Client: My target is a cyclophilin-like fold protein from Bacillaceae: MNLENQYLILSFGDEKLKASLENNATVREFIQYLPVTFTMNDLFNREKFVEVNDLEVERTISSYGKGDISYWTPGRALVIYYKDDDEPIHGLVKLGEILDGTERLENYPGNIEITIDIE

My starting binder is a nanobody: EVQLVESGGGLVQPGGSLTLSCAASGSISSFLLLAWYRQAPGKKRELVAGIFGSGNTFYMDSVKGRFTISRDNAKNSVYLQMNSLRAEDTAVYYCAAYDDSGSESGYWGQGTLVTVSS

Predicted starting complex, target first:
Amino acid sequence: MNLENQYLILSFGDEKLKASLENNATVREFIQYLPVTFTMNDLFNREKFVEVNDLEVERTISSYGKGDISYWTPGRALVIYYKDDDEPIHGLVKLGEILDGTERLENYPGNIEITIDIE
Amino acid sequence: EVQLVESGGGLVQPGGSLTLSCAASGSISSFLLLAWYRQAPGKKRELVAGIFGSGNTFYMDSVKGRFTISRDNAKNSVYLQMNSLRAEDTAVYYCAAYDDSGSESGYWGQGTLVTVSS
Repeated sequence: MNLENQYLILSFGDEKLKASLENNATVREFIQYLPVTFTMNDLFNREKFVEVNDLEVERTISSYGKGDISYWTPGRALVIYYKDDDEPIHGLVKLGEILDGTERLENYPGNIEITIDIE
Repeated sequence: EVQLVESGGGLVQPGGSLTLSCAASGSISSFLLLAWYRQAPGKKRELVAGIFGSGNTFYMDSVKGRFTISRDNAKNSVYLQMNSLRAEDTAVYYCAAYDDSGSESGYWGQGTLVTVSS
């Protein structure tokens, strides 16, 4: 499976953001569900998250950065990080990373509907 | 505003058990996430276990199978049953609650100390 020319498109409010995709089993399964409109919740004034179905996991990491789109295995959650933090979070699988405009998520506190599609 | 107060900490020997309780000053039934964190001396605070509004639970790998999170909405309380305790479980344990209002930090208790020592 070669995902190099494909991107995630995140749409919310009047915003449309493009994200890269990682090349792993979790991504290959995740994209099969797309497009999906998620009602995502704000946690910690740092991330948007939503519970999702179990996804295949090969390996996890403990780091994230602003713009990362990750699957959090302990909670079976899709997470979009829009601020940096030093707190390590175990059990992450990076799915992708927003290329530009991550900070626009700060303008939508609380719940938002985010449509994620593949392009 | 909801206030959270933890209790049940104390000194216990390795292999022992403790039940932590977190009493809320108001309803917990609408929170998206209720969680226990811990902070050991000299370390960053880390998530231990949580329960979503859906009822689904999760645990970090080091406590899975030994700890059980639960809640009782009628009593506005969250519990952490800790079994087979080890020295590395020594920490201050915090209860946290998060709603869908976009609150920047959620609601936190002041913590309860658990010491596991022979």

Where do they meet?

Consultant: Numbering runs sequentially along each chain, not by an antibody scheme. In the binder's CDR2 loop, Phe52 rests on target Phe49, Glu51 and Gly75, Ser54 and Asn56 hydrogen-bond to Glu51, and Phe58 covers Trp72, Pro74 and Gly75. CDR1's Leu32 meets target Asn41. In CDR3, Tyr98 lies against target Leu43 and Phe44, and Asp100 hydrogen-bonds to Asn111. These structures and all binding outcomes are computed; no binder here has been made or tested.

Client: For the first round, is Asn56→Ile/Gly102→Asn worth it?

Consultant: Probably not; binding is predicted to fall. Isoleucine cannot replace Asn56's hydrogen bond to target Glu51, and asparagine adds bulk where CDR3's Gly102 grazes target Asp42. The variant has no reliable docked position, so either swap could be responsible.

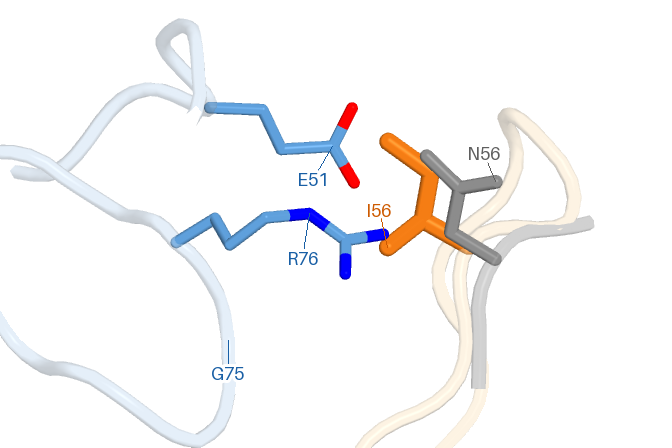
Asn56→Ile near target Glu51, Gly75 and Arg76, with the old side chain gray, the new one orange and target residues blue. Each close-up shows one of several predicted models, with close polar atoms joined by dashes; only those that persist from model to model count as bonds in the text.

Client: True or false: Ser54→Val/Asp100→His strengthens binding.

Consultant: False; predicted binding gets weaker. Both swaps replace hydrogen-bonding residues, one facing target Glu51 and the other Asn111. Valine lacks serine's hydroxyl, which may contribute, but the new contacts are uncertain.

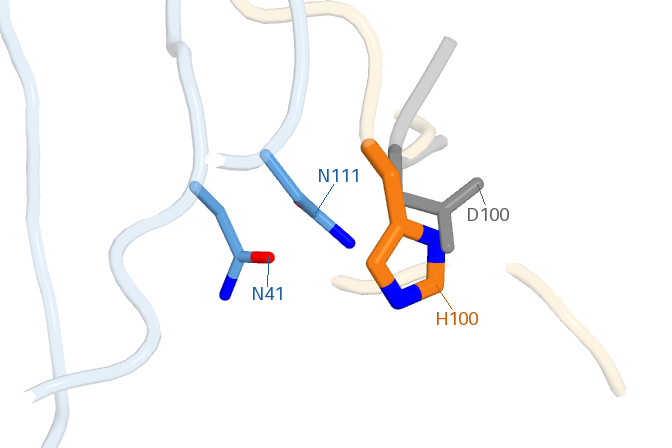
Asp100→His, overlaid on the earlier design's pose, near target Asn41 and Asn111.

Client: What's the binding outcome of Asp100→His alone?

Consultant: A predicted reduction, so the starting design remains the baseline. Aspartate nestles against target Asn111 and hydrogen-bonds to it. Histidine's larger ring may not fit that geometry, though there is no dependable structure to confirm this.

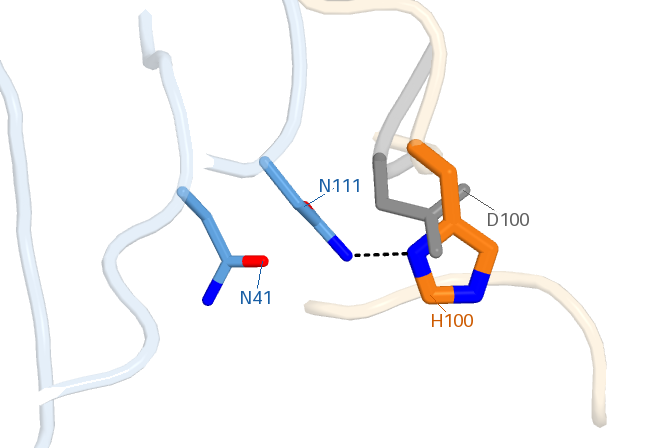
Asp100→His beside target Asn41 and Asn111.

Client: I'm thinking about Ser54→Pro/Asn56→Pro. Worth it?

Consultant: Probably not; expect weaker binding. Proline cannot donate either hydrogen bond to target Glu51, and it restricts the loop's backbone. Either effect could matter, and where this variant sits is unclear.

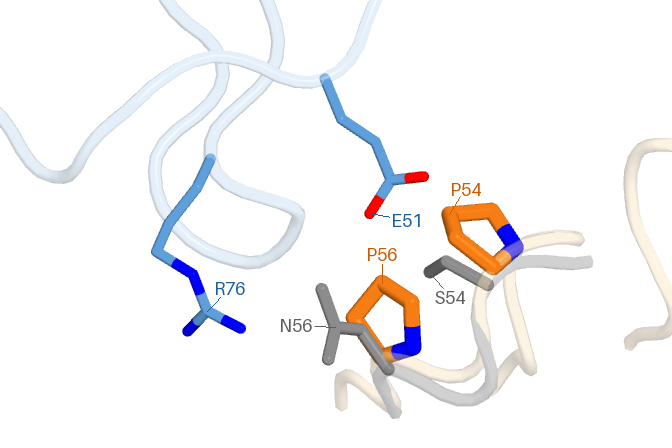
Ser54→Pro/Asn56→Pro, overlaid on the earlier pose, near target Glu51 and Arg76.

Client: True or false: Phe52→Tyr/Thr57→Pro strengthens binding.

Consultant: True, predicted binding improves, and this becomes the baseline. Tyr52 keeps the ring contacts with target Phe49, Glu51 and Gly75 and adds a hydrogen bond to Gly75's backbone, presumably through its hydroxyl. Where Thr57 only brushes target Arg76, Pro57's backbone hydrogen-bonds to it, perhaps because proline steadies the loop. Binder Met60 also settles onto target Trp72. The swaps arrive together, so neither gets sole credit.

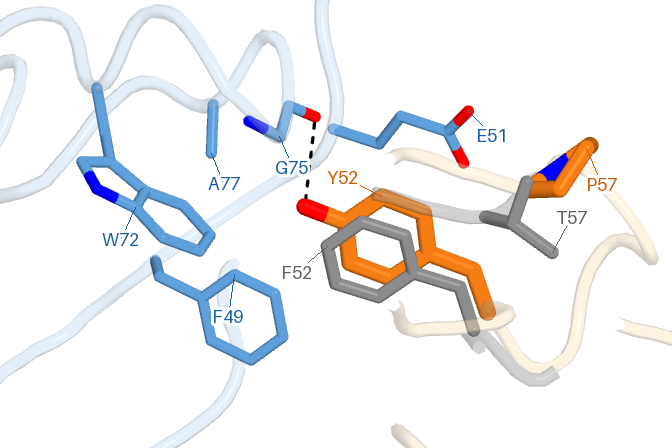
Phe52→Tyr/Thr57→Pro with target Phe49, Glu51, Trp72, Gly75 and Ala77.

Client: What does Tyr52→Asn/Gly102→Lys do to binding?

Consultant: A large reduction is predicted, with no trustworthy placement. Asparagine has no ring to lay against target Phe49 and may be too short to reach Gly75. Lysine also puts a long, charged chain where glycine skims target Asp42 and Asn45.

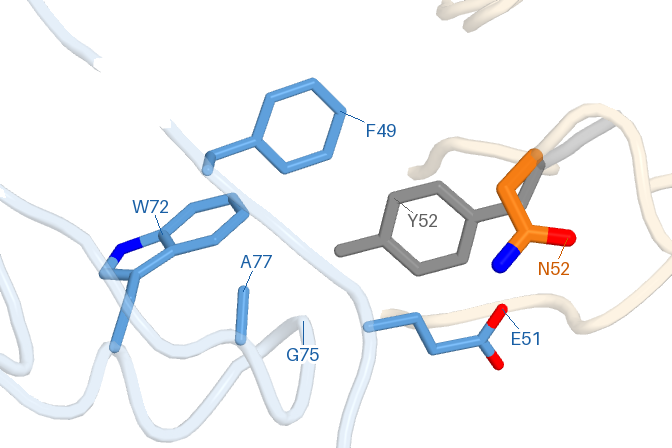
Tyr52→Asn, overlaid on the earlier pose, near target Phe49, Glu51 and Gly75.

Client: Is Phe58→Val/Asp100→Gln worth a round?

Consultant: Probably not; binding is predicted to fall sharply. Valine likely cannot span target Trp72, Pro74 and Gly75 as phenylalanine does, and glutamine may overreach aspartate's spot against Gly110 and Asn111. Both are inferences from the old contacts, since the new ones are unresolved.

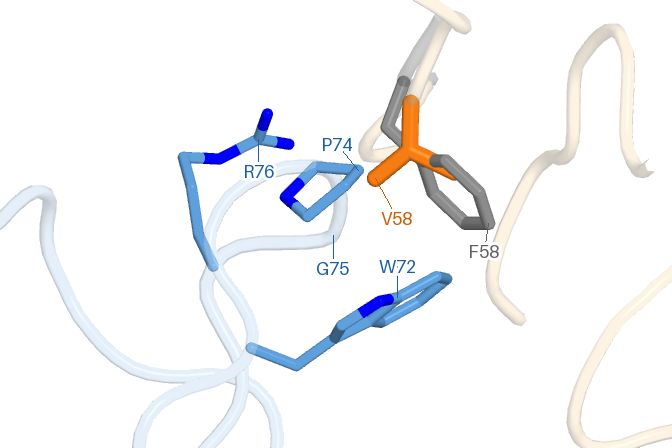
Phe58→Val, overlaid on the earlier pose, near target Trp72, Pro74 and Gly75.

Client: True or false: Gly102→Thr/Glu104→Tyr strengthens binding.

Consultant: False; modelled binding gets much weaker. The original CDR3 residues touch the target only lightly, Gly102 at Asp42 and Asn45, and Glu104 at Phe44 and Asn45. Those contacts don't explain so large a loss, and no clear pose emerges. The loop may need glycine's flexibility or lack room for tyrosine.

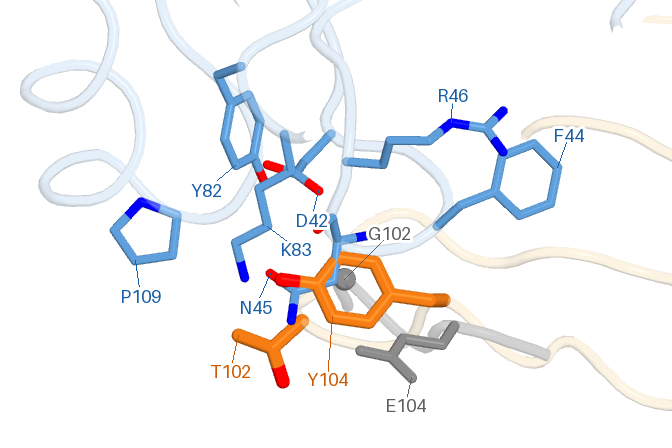
Gly102→Thr/Glu104→Tyr, overlaid on the earlier pose, near target Asp42, Phe44 and Asn45.

Client: What's the outcome of Asp100→Asn/Ser105→Asn?

Consultant: A predicted improvement, and both swaps join the baseline. Asp100 lies against target Gly110 and Asn111, hydrogen-bonding to the latter's backbone; Asn100 still touches and hydrogen-bonds to Asn111. Asparagine is similar in size but neutral, and can donate as well as accept hydrogen bonds, which may suit this amide-rich patch. Binder position 105 has no lasting target contact before or after, though an indirect contribution remains possible.

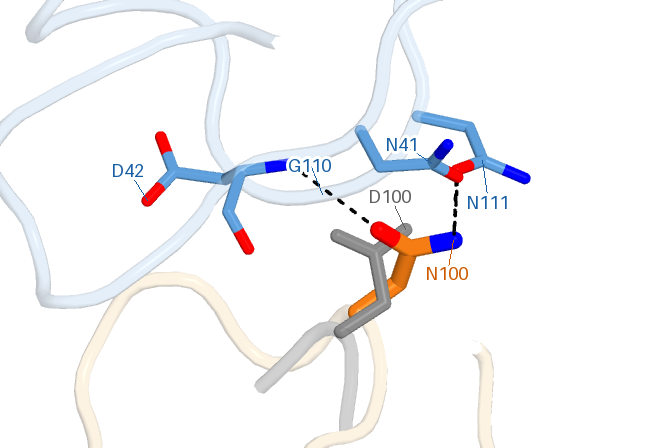
Asp100→Asn with target Asn41, Asp42, Gly110 and Asn111.

Client: Would Leu32→Tyr/Asn100→Leu be worthwhile?

Consultant: Probably not; a steep drop in binding is predicted. Tyr32 keeps leucine's contact with target Asn41 and adds Phe49, but Leu100 loses the hydrogen bond to Asn111 and only grazes it and Asn41. Losing that polar contact is a plausible cause, although tyrosine may share the blame.

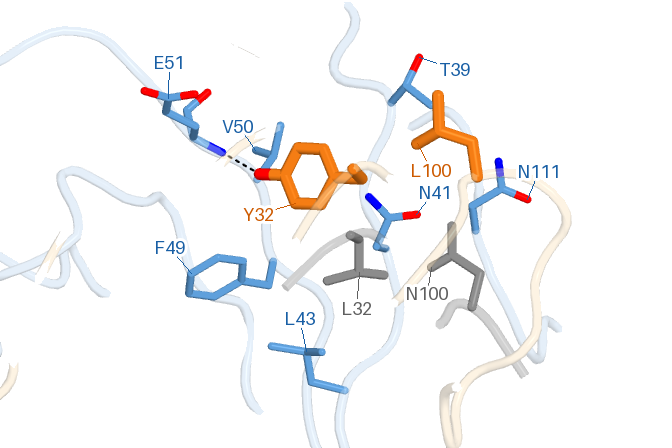
Leu32→Tyr/Asn100→Leu near target Asn41, Leu43, Phe49 and Asn111.

Client: True or false: Tyr98→Phe/Gly102→Ala strengthens binding.

Consultant: False; predicted binding is essentially unchanged, and the baseline stays. Phe98 holds on to target Phe44 but lets go of Leu43, while Ala102 loses glycine's faint contacts with Asp42, Asn45 and Gly110. Unless the effects cancel, Tyr98's hydroxyl seems dispensable and a methyl group at 102 tolerable.

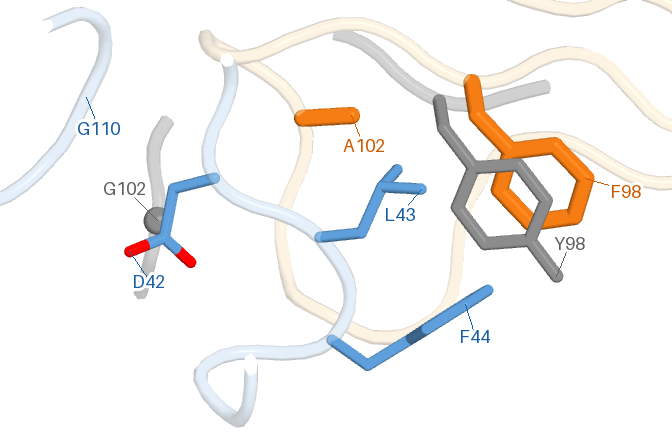
Tyr98→Phe/Gly102→Ala with target Asp42, Leu43, Phe44 and Gly110.

Client: How does binding respond to Phe58→Met/Gly102→His?

Consultant: With a large predicted reduction and no convincing docked structure. Methionine is hydrophobic but lacks the flat ring that Phe58 presents to target Trp72 and Pro74. Histidine may also crowd the space near target Asp42 and Asn45. This round cannot separate the two.

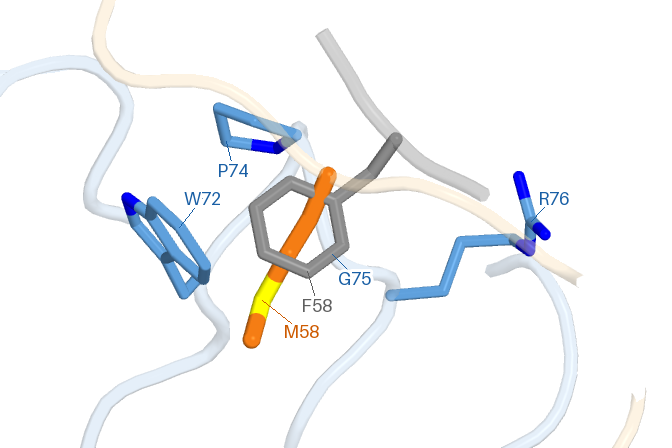
Phe58→Met near target Trp72, Pro74, Gly75 and Arg76.

Client: I'm thinking about Leu32→Phe. Worth it?

Consultant: Probably, yes. A large gain in binding is predicted, making this the baseline. Phe32 retains leucine's contact with target Asn41 and also reaches Leu43. The broader ring plausibly buries more nonpolar surface along that strand, and here the gain belongs to a single swap.

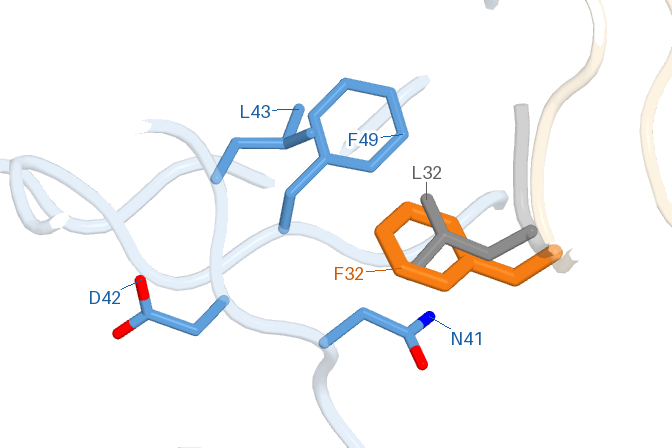
Leu32→Phe with target Asn41, Asp42, Leu43 and Phe49.

Client: True or false: Phe32→Val strengthens binding.

Consultant: False; binding is expected to weaken. Valine touches target Asn41 and Phe49 but loses Leu43. Binder Asn100 trades a hydrogen bond with target Asn41 for one with Asn111, and binder Gly102 gains a backbone hydrogen bond with Asn45. These apparently don't make up for the ring's fit.

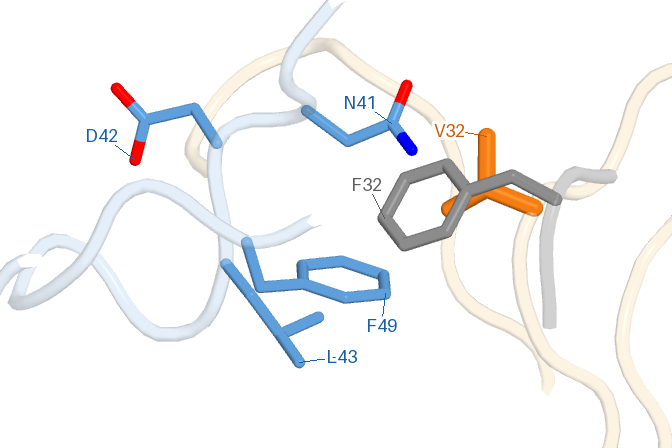
Phe32→Val with target Asn41, Asp42, Leu43 and Phe49.

Client: What's the binding outcome of Ser54→His?

Consultant: A large predicted reduction. Histidine still hydrogen-bonds to target Glu51, but neighboring binder Asn56 no longer sits snugly against that residue. Crowding is possible, though this modest contact change doesn't fully explain the loss.

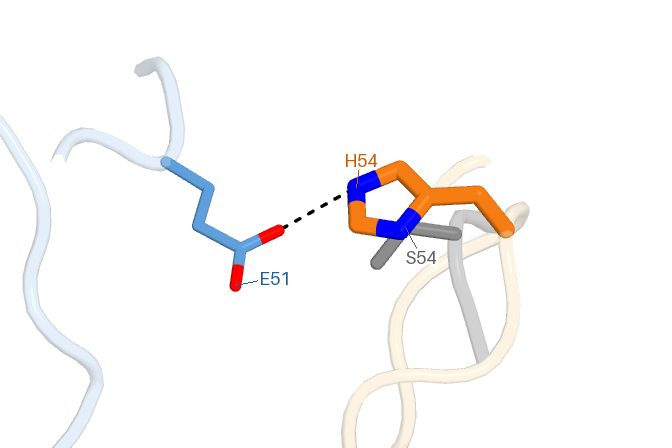
Ser54→His beside target Glu51.

Client: Is Tyr52→Glu/Tyr98→Ile worth it?

Consultant: Probably not; predicted binding is far weaker, and the pose is uncertain. The swaps remove the rings facing target Phe49 and Gly75 on one side and Leu43 and Phe44 on the other. Glu52 would also bring a negative charge near target Glu51, which could repel it.

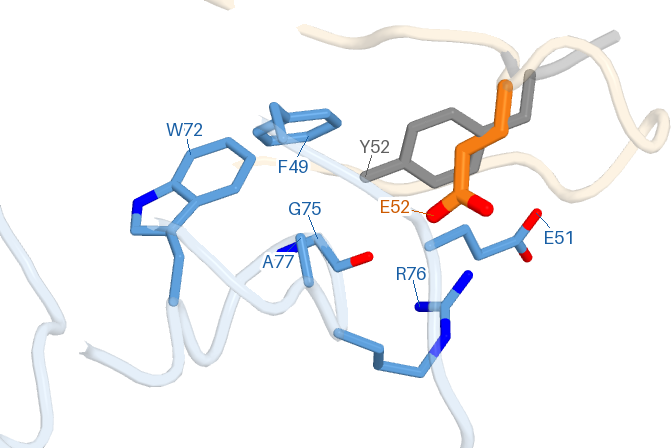
Tyr52→Glu, overlaid on the earlier pose, near target Phe49, Glu51 and Gly75.

Client: Which design comes out best?

Consultant: The one carrying Leu32→Phe/Phe52→Tyr/Thr57→Pro/Asp100→Asn/Ser105→Asn. It is predicted to bind far better than the start, with a confidently modelled interface: EVQLVESGGGLVQPGGSLTLSCAASGSISSFFLLAWYRQAPGKKRELVAGIYGSGNPFYMDSVKGRFTISRDNAKNSVYLQMNSLRAEDTAVYYCAAYDNSGSENGYWGQGTLVTVSS

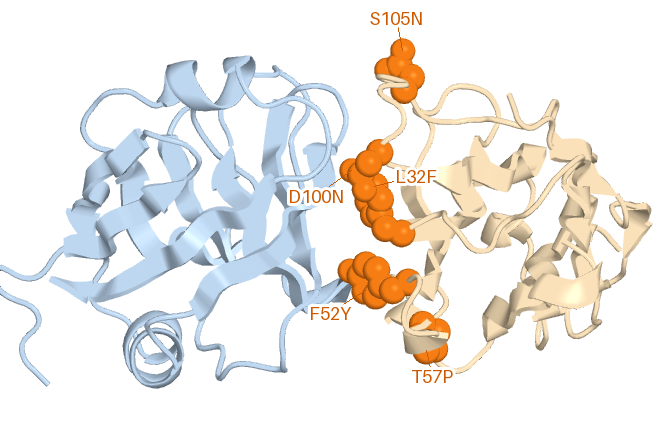
The whole final complex, with the target pale blue, the binder pale orange and side chains that differ from the start as orange spheres.

Client: So what does this target want from a binder?

Consultant: The predictions favor aromatic rings on its nonpolar patches: binder Phe32 on target Asn41 and Leu43, Tyr52 on Phe49 and Gly75, Phe58 on Trp72 and Pro74, and tyrosine or phenylalanine at 98 on Phe44. The evidence is cleanest at 32, since the others change only in pairs.

Between those rings, they favor compact hydrogen-bonding groups: binder Ser54 and Asn56 for target Glu51, Asn100 for Asn41 and Asn111, and Pro57's backbone for Arg76. The binder's framework also takes part, with Leu47 and Met60 against target Trp72 and Lys44 in a salt bridge with Glu87.

They disfavor valine at binder position 32 and histidine at 54 or 100. With less certainty, because the swaps are paired, they also argue against removing the other rings, putting nonpolar side chains at 54, 56 or 100, or placing anything larger than alanine at 102.